# Fitting a minibinder to a YciI family protein

A protein surface that mixes greasy and polar side chains poses an awkward problem. A binder gains by covering the hydrocarbon, but any charge or amide it covers along the way loses its water and needs a new partner. This site, on a YciI family protein from Alphaproteobacteria, is such a mixture.

Target sequence: MYIITLTLTGLKSKAPDFIAAHNAWITQGFDDGVFVLVGGLKPQGGGVILAGGSDITSIEERVSEDPFVAEGIAIPHIQEVAPARTDPRLSFLSCASS

Starting binder, 78 residues: SNYLTEEDRELIEFAKRFFGFKYAPGDLAEVLKDDELREKARFLLRIAKKDLSPDSYFPRDIIKDELEELIEEVKAKQ

Folding the sequences together gives this model.
């Protein structure tokens, strides 16, 4: 699984013009069965995405297509995690497909 | 001009629910009545209403902060 962080840059004021495209990209990630959670970082701005299933190359390609990343609004960081243990409600995170 | 359209009133109601501006429904109305600020406020609110989910996520916080800056700006004019 992958933990993807989106860190806001000095260009974050561009975000309103690209929110619709960013949301479409988020929706596509859920529809493809790759994204499992999206949330806001606290107390600072920025986002977190939890993603399952795919290899690192396909996750990197997907993240590069985020309009916020492409427009320099956010800088991505991708951390691969090998799950050692999960709650039963999250057992699908140990499998690339569910 | 110094009056609110029907859409402006709907955007204010949306903003109260979505952003939790518990002290400022009149403040946002003043932004929307201001000739210099209202188009920016309408733009931000239309985007939020159309394109943001009600869940807390960082684009929501960006728009909230920009709206709060407009509220501060209109208060400084008064």
């Amino acid at each position: 699984m992958y933990i993807i962080t989106l860190t806001l840059t000095g260009l974050k004021s561009k975000a309103p013009d690209f929110i619709a495209a960013h949301n479409a990209w988020i929706t596509q990630g859920f529809d493809d069965g790759v994204f499992v959670l999206v949330g806001g970082l606290k107390p600072q701005g920025g986002g977190v995405i939890l993603a399952g299933g795919s290899d690192i190359t396909s996750i990197e390609e997907r993240v590069s297509e985020d309009p916020f990343v492409a427009e320099g609004i956010a800088i991505p960081h991708i951390q691969e995690v090998a799950p050692a243990r999960t709650d039963p409600r999250l057992s699908f995170l140990s499998c690339a497909s569910s | 001009s110094n009056y609110l359209t029907e859409e402006d009133r709907e955007l204010i109601e949306f903003a109260k629910r979505f952003f939790g501006f518990k002290y400022a429904p009149g403040d946002l109305a003043e932004v929307l009545k201001d000739d210099e600020l209202r188009e920016k406020a309408r733009f931000l609110l239309r985007i939020a209403k159309k394109d943001l989910s009600p869940d807390s996520y960082f684009p929501r916080d960006i728009i909230k902060d920009e709206l709060e800056e407009l509220i501060e700006e209109v208060k400084a004019k008064q």

The binder began with its third and fourth helices against the target's helical residues Pro16, Ile19 and Ala20, and reached toward strand residues Leu6 and Leu8. Around these lay the target's polar Lys12, His22, Asn23 and Lys42.

Every structure and outcome here came from computer prediction, not from an experiment. Each mutant was made from the best design so far and compared with it, and all mutations were in the binder.

## Mutant 1: Glu66 to Leu

With Glu66 changed to Leu in the fourth helix, computed binding went up sharply. The glutamate had only grazed the target's Ser13, whereas leucine packed against Lys12, Ser13 and Pro16. A proline ring and the stem of a lysine offer hydrocarbon surface, which probably suited leucine better than a carboxylate. Leu66 was carried forward.

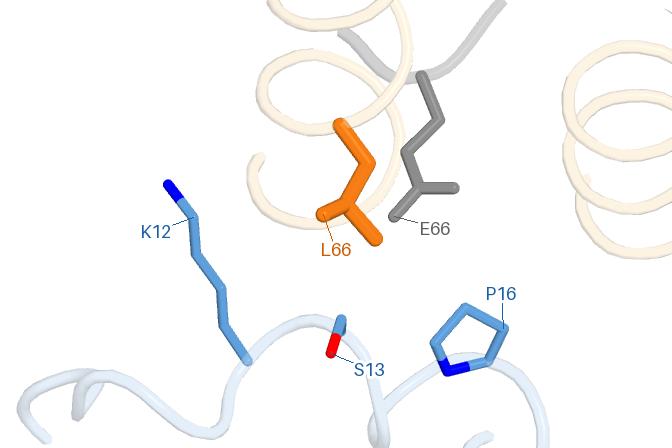
Glu66 to Leu beside target Lys12, Ser13 and Pro16, with the old side chain gray, the new one orange and target residues blue. These views use one predicted model apiece and draw its polar contacts as dashes; the description keeps to bonds found in a majority of the models.

## Mutant 2: Ser56 to Gln

Changing Ser56 to Gln, in the loop before the fourth helix, was predicted to weaken binding. Serine had no lasting contact with the target, and the longer glutamine reached its Asn23 to form a hydrogen bond. That added contact did not explain the loss, and serine stayed.

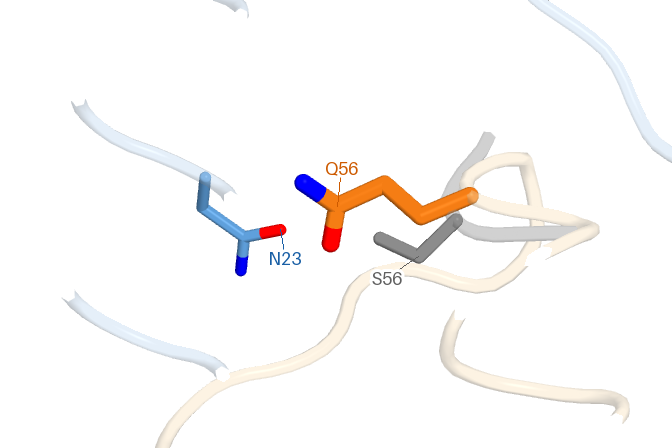
Ser56 to Gln, with target Asn23.

## Mutant 3: Ile62 to Asp

Ile62 to Asp, in the fourth helix, was predicted to destabilize the complex severely. Isoleucine had nestled against the target's Leu8, Ala15 and Phe68, while the mutant could not be docked with confidence. Burying a carboxylate among those nonpolar residues would likely cost its hydration with nothing in return.

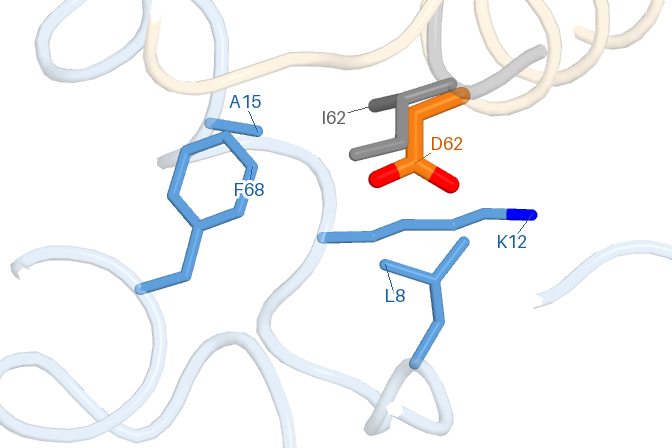
Ile62 to Asp, laid onto the earlier design's pose, with target Leu8, Lys12, Ala15 and Phe68.

## Mutant 4: Ile47 to Val and Pro59 to Glu

Together, Ile47 to Val and Pro59 to Glu left computed binding about level. In the third helix, valine kept isoleucine's contact with target Pro16 and also met Ile19. In the fourth, glutamate traded proline's packing on target Ile19 for packing and a hydrogen bond with His22. The mutations may have been individually neutral or may have cancelled, and neither was kept.

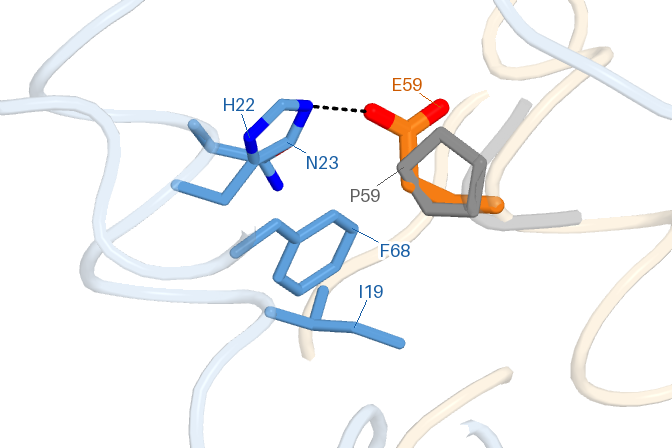
Pro59 to Glu, with target Ile19, His22, Asn23 and Phe68.

## Mutant 5: Leu52 to Ile

The loop mutation Leu52 to Ile scored far below the best design so far. Leucine had rested on the target's Ile19, but its isomer left the binder without a reliable pose. Isoleucine is similarly greasy but branches next to the backbone, so the trouble was probably shape, either in the contact or in the loop itself.

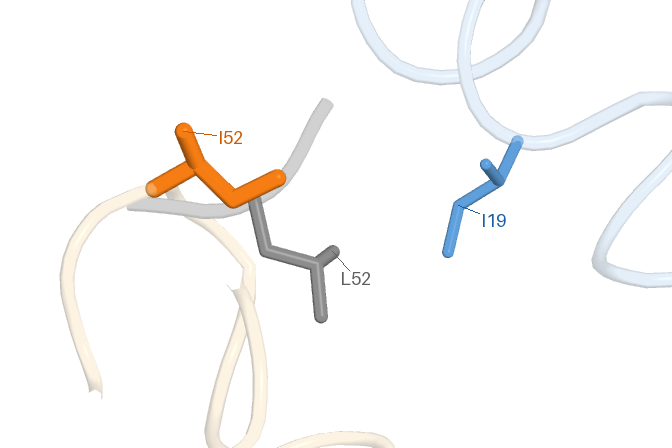
Leu52 to Ile, with target Ile19.

## Mutant 6: Asp51 to Ala

Computed binding went down when Asp51, in the third helix, became Ala. The hydrogen bond to target Asn23 survived, since it used the binder's backbone. The contacts therefore left the drop unexplained, though aspartate may have helped shape the end of the helix.

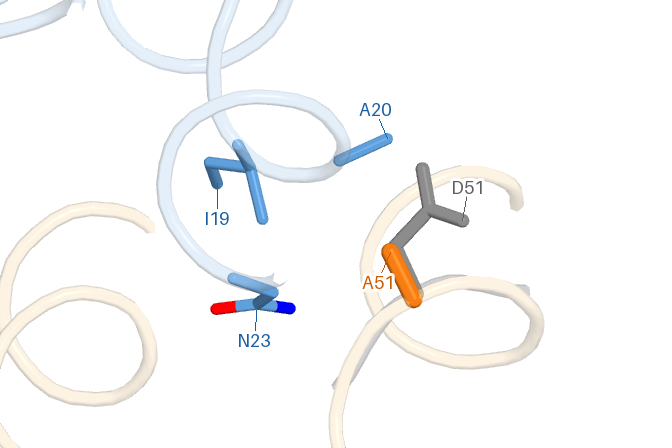
Asp51 to Ala, with target Ile19, Ala20 and Asn23.

## Mutant 7: Phe43 to Val and Asp65 to His

The mutant combining Phe43 to Val and Asp65 to His was predicted to bind worse. Valine, in the third helix, lost the contact that the phenyl ring had made with target Pro16. Histidine, in the fourth, only brushed target Leu8 and Lys12, as aspartate had. Lost packing or the removal of an acid near a lysine could each have contributed.

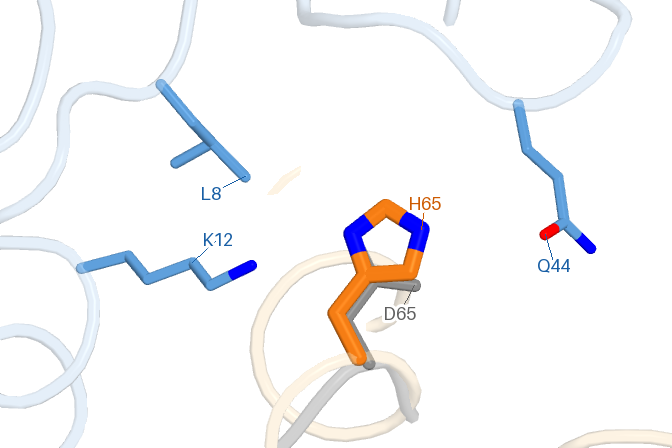
Asp65 to His, with target Leu8, Lys12 and Gln44.

## Mutant 8: Phe58 to Tyr

Phe58 to Tyr, in the fourth helix, lowered computed binding. Phenylalanine had filled a pocket lined by the target's Leu6, Leu8, Gly46, Gly47, Phe68 and Ala74. Tyrosine kept all of these except Ala74, and its hydroxyl found no steady hydrogen bond to the target. The pocket seemed to prefer a wholly nonpolar ring.

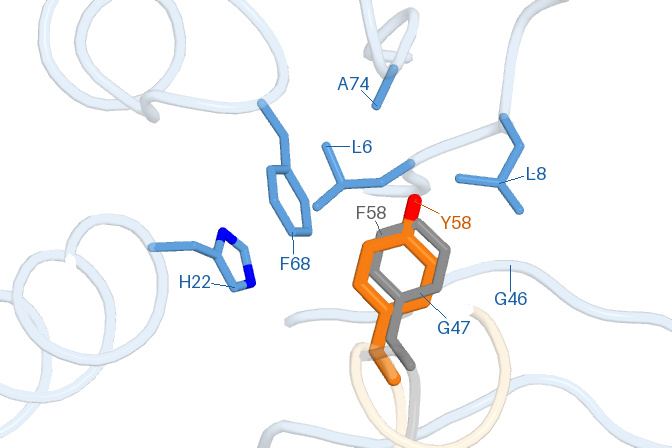
Phe58 to Tyr, with target Leu6, Leu8, His22, Gly46, Gly47, Phe68 and Ala74.

## Mutant 9: Phe58 to Arg

Turning Phe58 to Arg sent computed binding steeply down. In place of the ring's extensive packing, no dependable binding arrangement emerged. This fitted the tyrosine result: a pocket that disfavors a hydroxyl should be harsher still on a full charge.

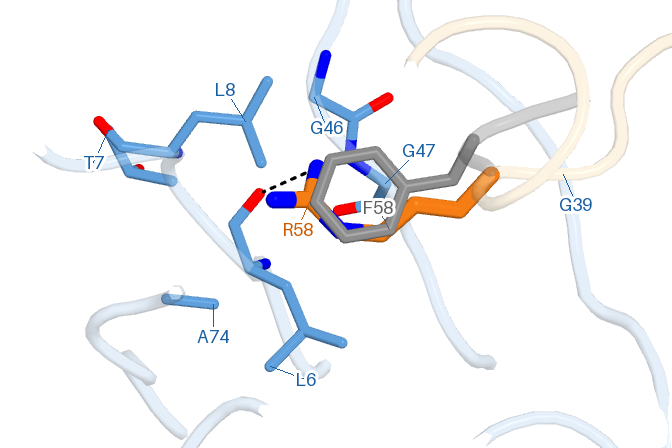
Phe58 to Arg, with target Leu6, Thr7, Leu8, Gly39, Gly46, Gly47 and Ala74.

## Mutant 10: Ile47 to Tyr

With Ile47 changed to Tyr, the binder was predicted to bind much worse. The contact at this position moved from target Pro16 to Ile19. Elsewhere, the binder's Asp51 lost its backbone hydrogen bond to target Asn23, and its Ile63 came off target Pro16. The bulky ring may have wedged the helices apart where isoleucine and valine had both fitted.

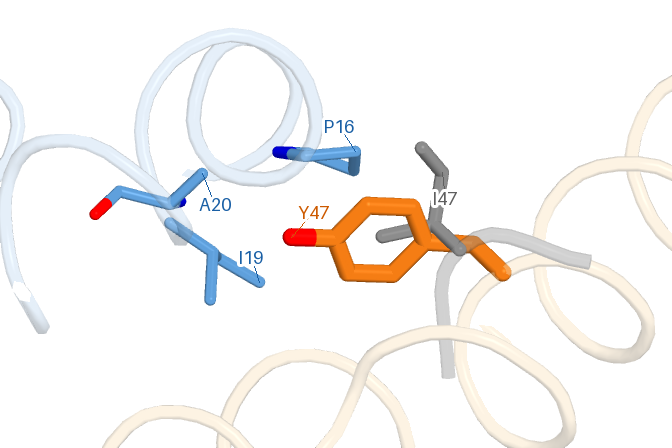
Ile47 to Tyr, with target Pro16, Ile19 and Ala20.

## Mutant 11: Tyr57 to Glu

Tyr57 to Glu, in the fourth helix, was predicted to stabilize the complex. Glutamate preserved tyrosine's contact with target Gly39 and added a salt bridge to Lys42. An acid was a plausible match for this lysine-bearing loop, and Glu57 joined Leu66 in the best design so far.

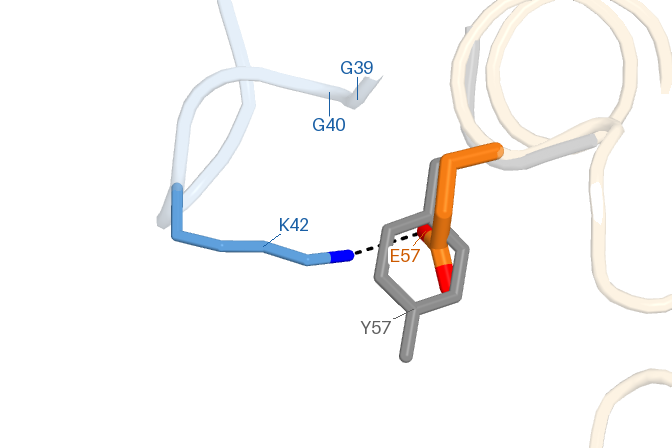
Tyr57 to Glu, with target Gly39, Gly40 and Lys42.

## Mutant 12: Ser56 to Gln

Ser56 to Gln, now alongside Glu57, scored below the best design so far. Serine had skimmed target Asn23, and glutamine packed against it without a hydrogen bond. The binder's Arg60 also came close to target Lys42, so repulsion between positive charges may have contributed here.

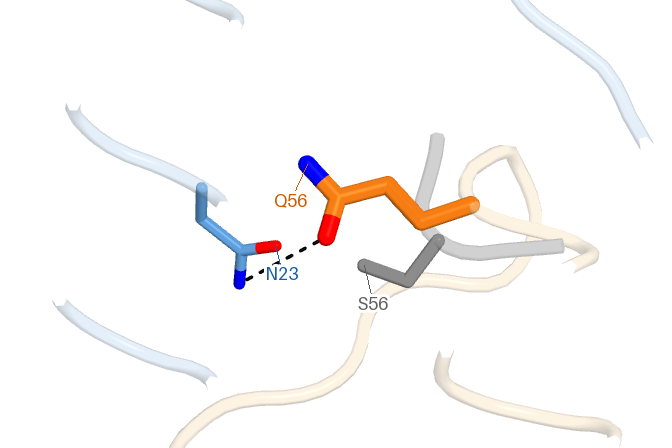
Ser56 to Gln in the Glu57 design, with target Asn23.

## Mutant 13: Asp55 to Thr and Lys64 to Gly

Pairing Asp55 to Thr in the loop with Lys64 to Gly in the fourth helix made computed binding fall a long way. Neither position held a steady target contact before or after. Yet the binder's Leu52 left target Ile19, its Asp65 lost a salt bridge to target Lys12, and its Arg60 approached target Lys42. The effect looked indirect: glycine can loosen a helix and threonine can reshape a loop, and either might have been responsible.

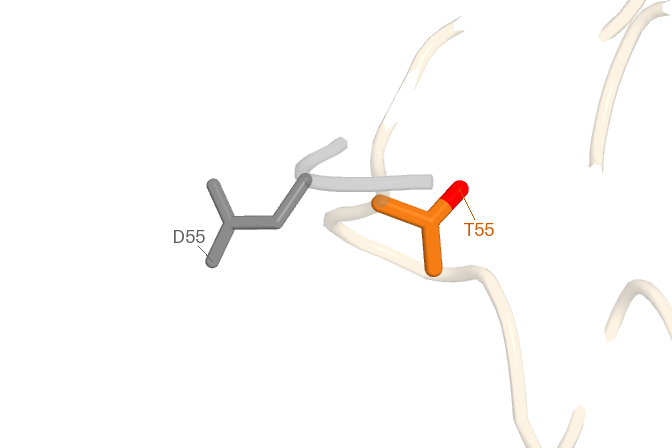
Asp55 to Thr, with no target residue close enough to be drawn.

## Mutant 14: Ser56 to Gln and Pro59 to Glu

When Ser56 to Gln was combined with Pro59 to Glu, computed binding went up. Glutamine turned a faint touch on target Asn23 into a hydrogen bond. Glutamate gave up proline's contact with target Ile19 to pack against His22 and hydrogen-bond to it. Meanwhile the binder's Ile47 picked up target Ile19, and its Leu66 slipped off target Lys12.

Gln56 alone had been unfavorable in this same design, so the gain appeared to need Glu59, although that mutation was never tested by itself. The pair may have worked by satisfying neighboring polar groups on the target helix. Both were carried forward.

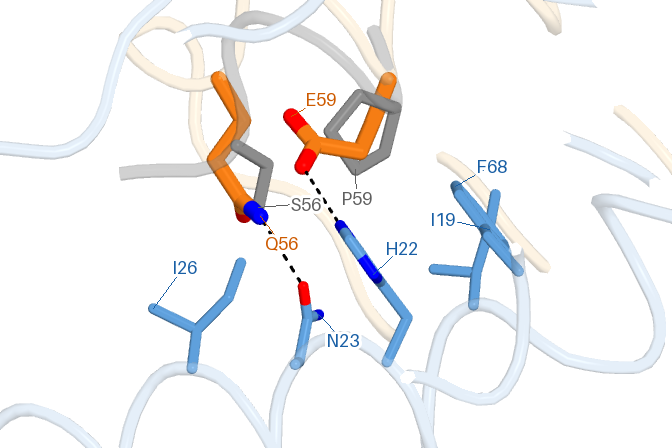
Pro59 to Glu and Ser56 to Gln, with target Ile19, His22, Asn23, Ile26 and Phe68.

## Mutant 15: Gln56 to Leu

Gln56 to Leu was predicted to destabilize the complex. Leucine could not replace the hydrogen bond to target Asn23 and made only glancing contact with Asn23 and Val38. With Glu59 present, the amide seemed more useful than hydrocarbon of similar size.

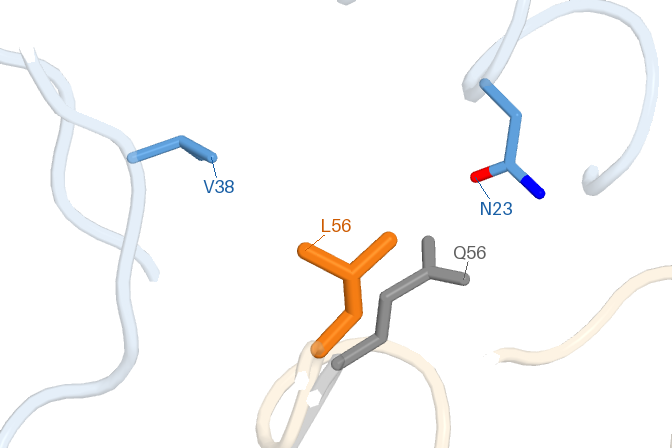
Gln56 to Leu, with target Asn23 and Val38.

## Mutant 16: Ile47 to Val and Glu59 to Asp

Shortening both Ile47 to Val and Glu59 to Asp gave a mutant predicted to bind far worse. Isoleucine's packing on target Ile19 dwindled to light contact with Pro16 and Ile19. Aspartate lost the hydrogen bond to target His22, merely grazing it and its neighbors. Insufficient reach was a likely cause, but the loss could not be assigned to either mutation alone.

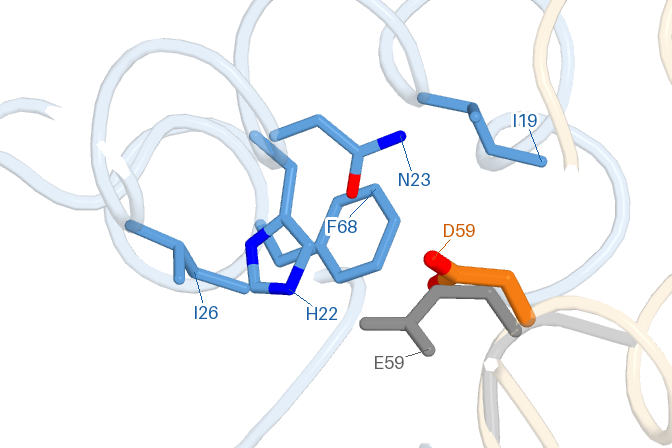
Glu59 to Asp, with target Ile19, His22, Asn23, Ile26 and Phe68.

## Mutant 17: Lys16 to Arg and Phe43 to Arg

Changing the binder's Lys16 to Arg and Phe43 to Arg made little difference to computed binding. Position 16, in the first helix, had no steady target contact in either form. Arg43 exchanged packing on target Pro16 for a salt bridge to Asp17, perhaps an even trade. Neither mutation was kept.

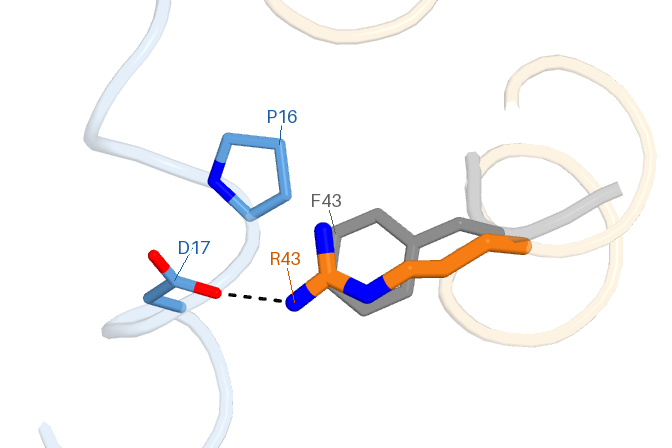
Phe43 to Arg, with target Pro16 and Asp17.

## What this target wants from a binder

The best design overall was mutant 14, carrying Gln56, Glu57, Glu59 and Leu66. It was predicted to bind far better than the starting binder, with a confidently modelled interface.

Final sequence: SNYLTEEDRELIEFAKRFFGFKYAPGDLAEVLKDDELREKARFLLRIAKKDLSPDQEFERDIIKDLLEELIEEVKAKQ

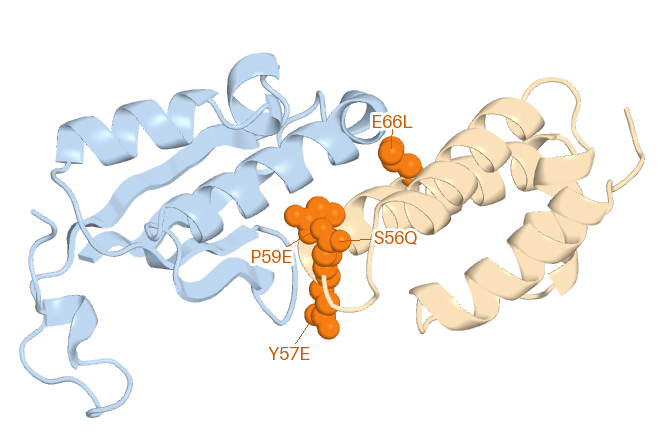
The final complex, with the target pale blue, the binder pale orange and side chains that differ from the start as orange spheres.

The predictions favored a closely fitted nonpolar center. The binder's Phe58 and Ile62 covered the patch around target Leu8 and Phe68, while its Phe43, Leu44, Ile47, Leu52, Ile63 and Leu66 covered the helix face around target Pro16 and Ile19. Leucine at 66 gave the largest predicted gain.

Around that center, they favored polar side chains long enough to reach a partner: binder Glu57 for target Lys42, and Gln56 together with Glu59 for target Asn23 and His22. The binder's Asp65 and Glu69 paired with target Lys12, and Asp51 was preferred to alanine.

They argued against polarity at binder position 58, charge at 62, a bulky ring at 47, branching near the backbone at 52, and Gln56 without Glu59. They also urged care with binder residues away from the contact surface, since mutating 55 and 64 together sharply lowered computed binding.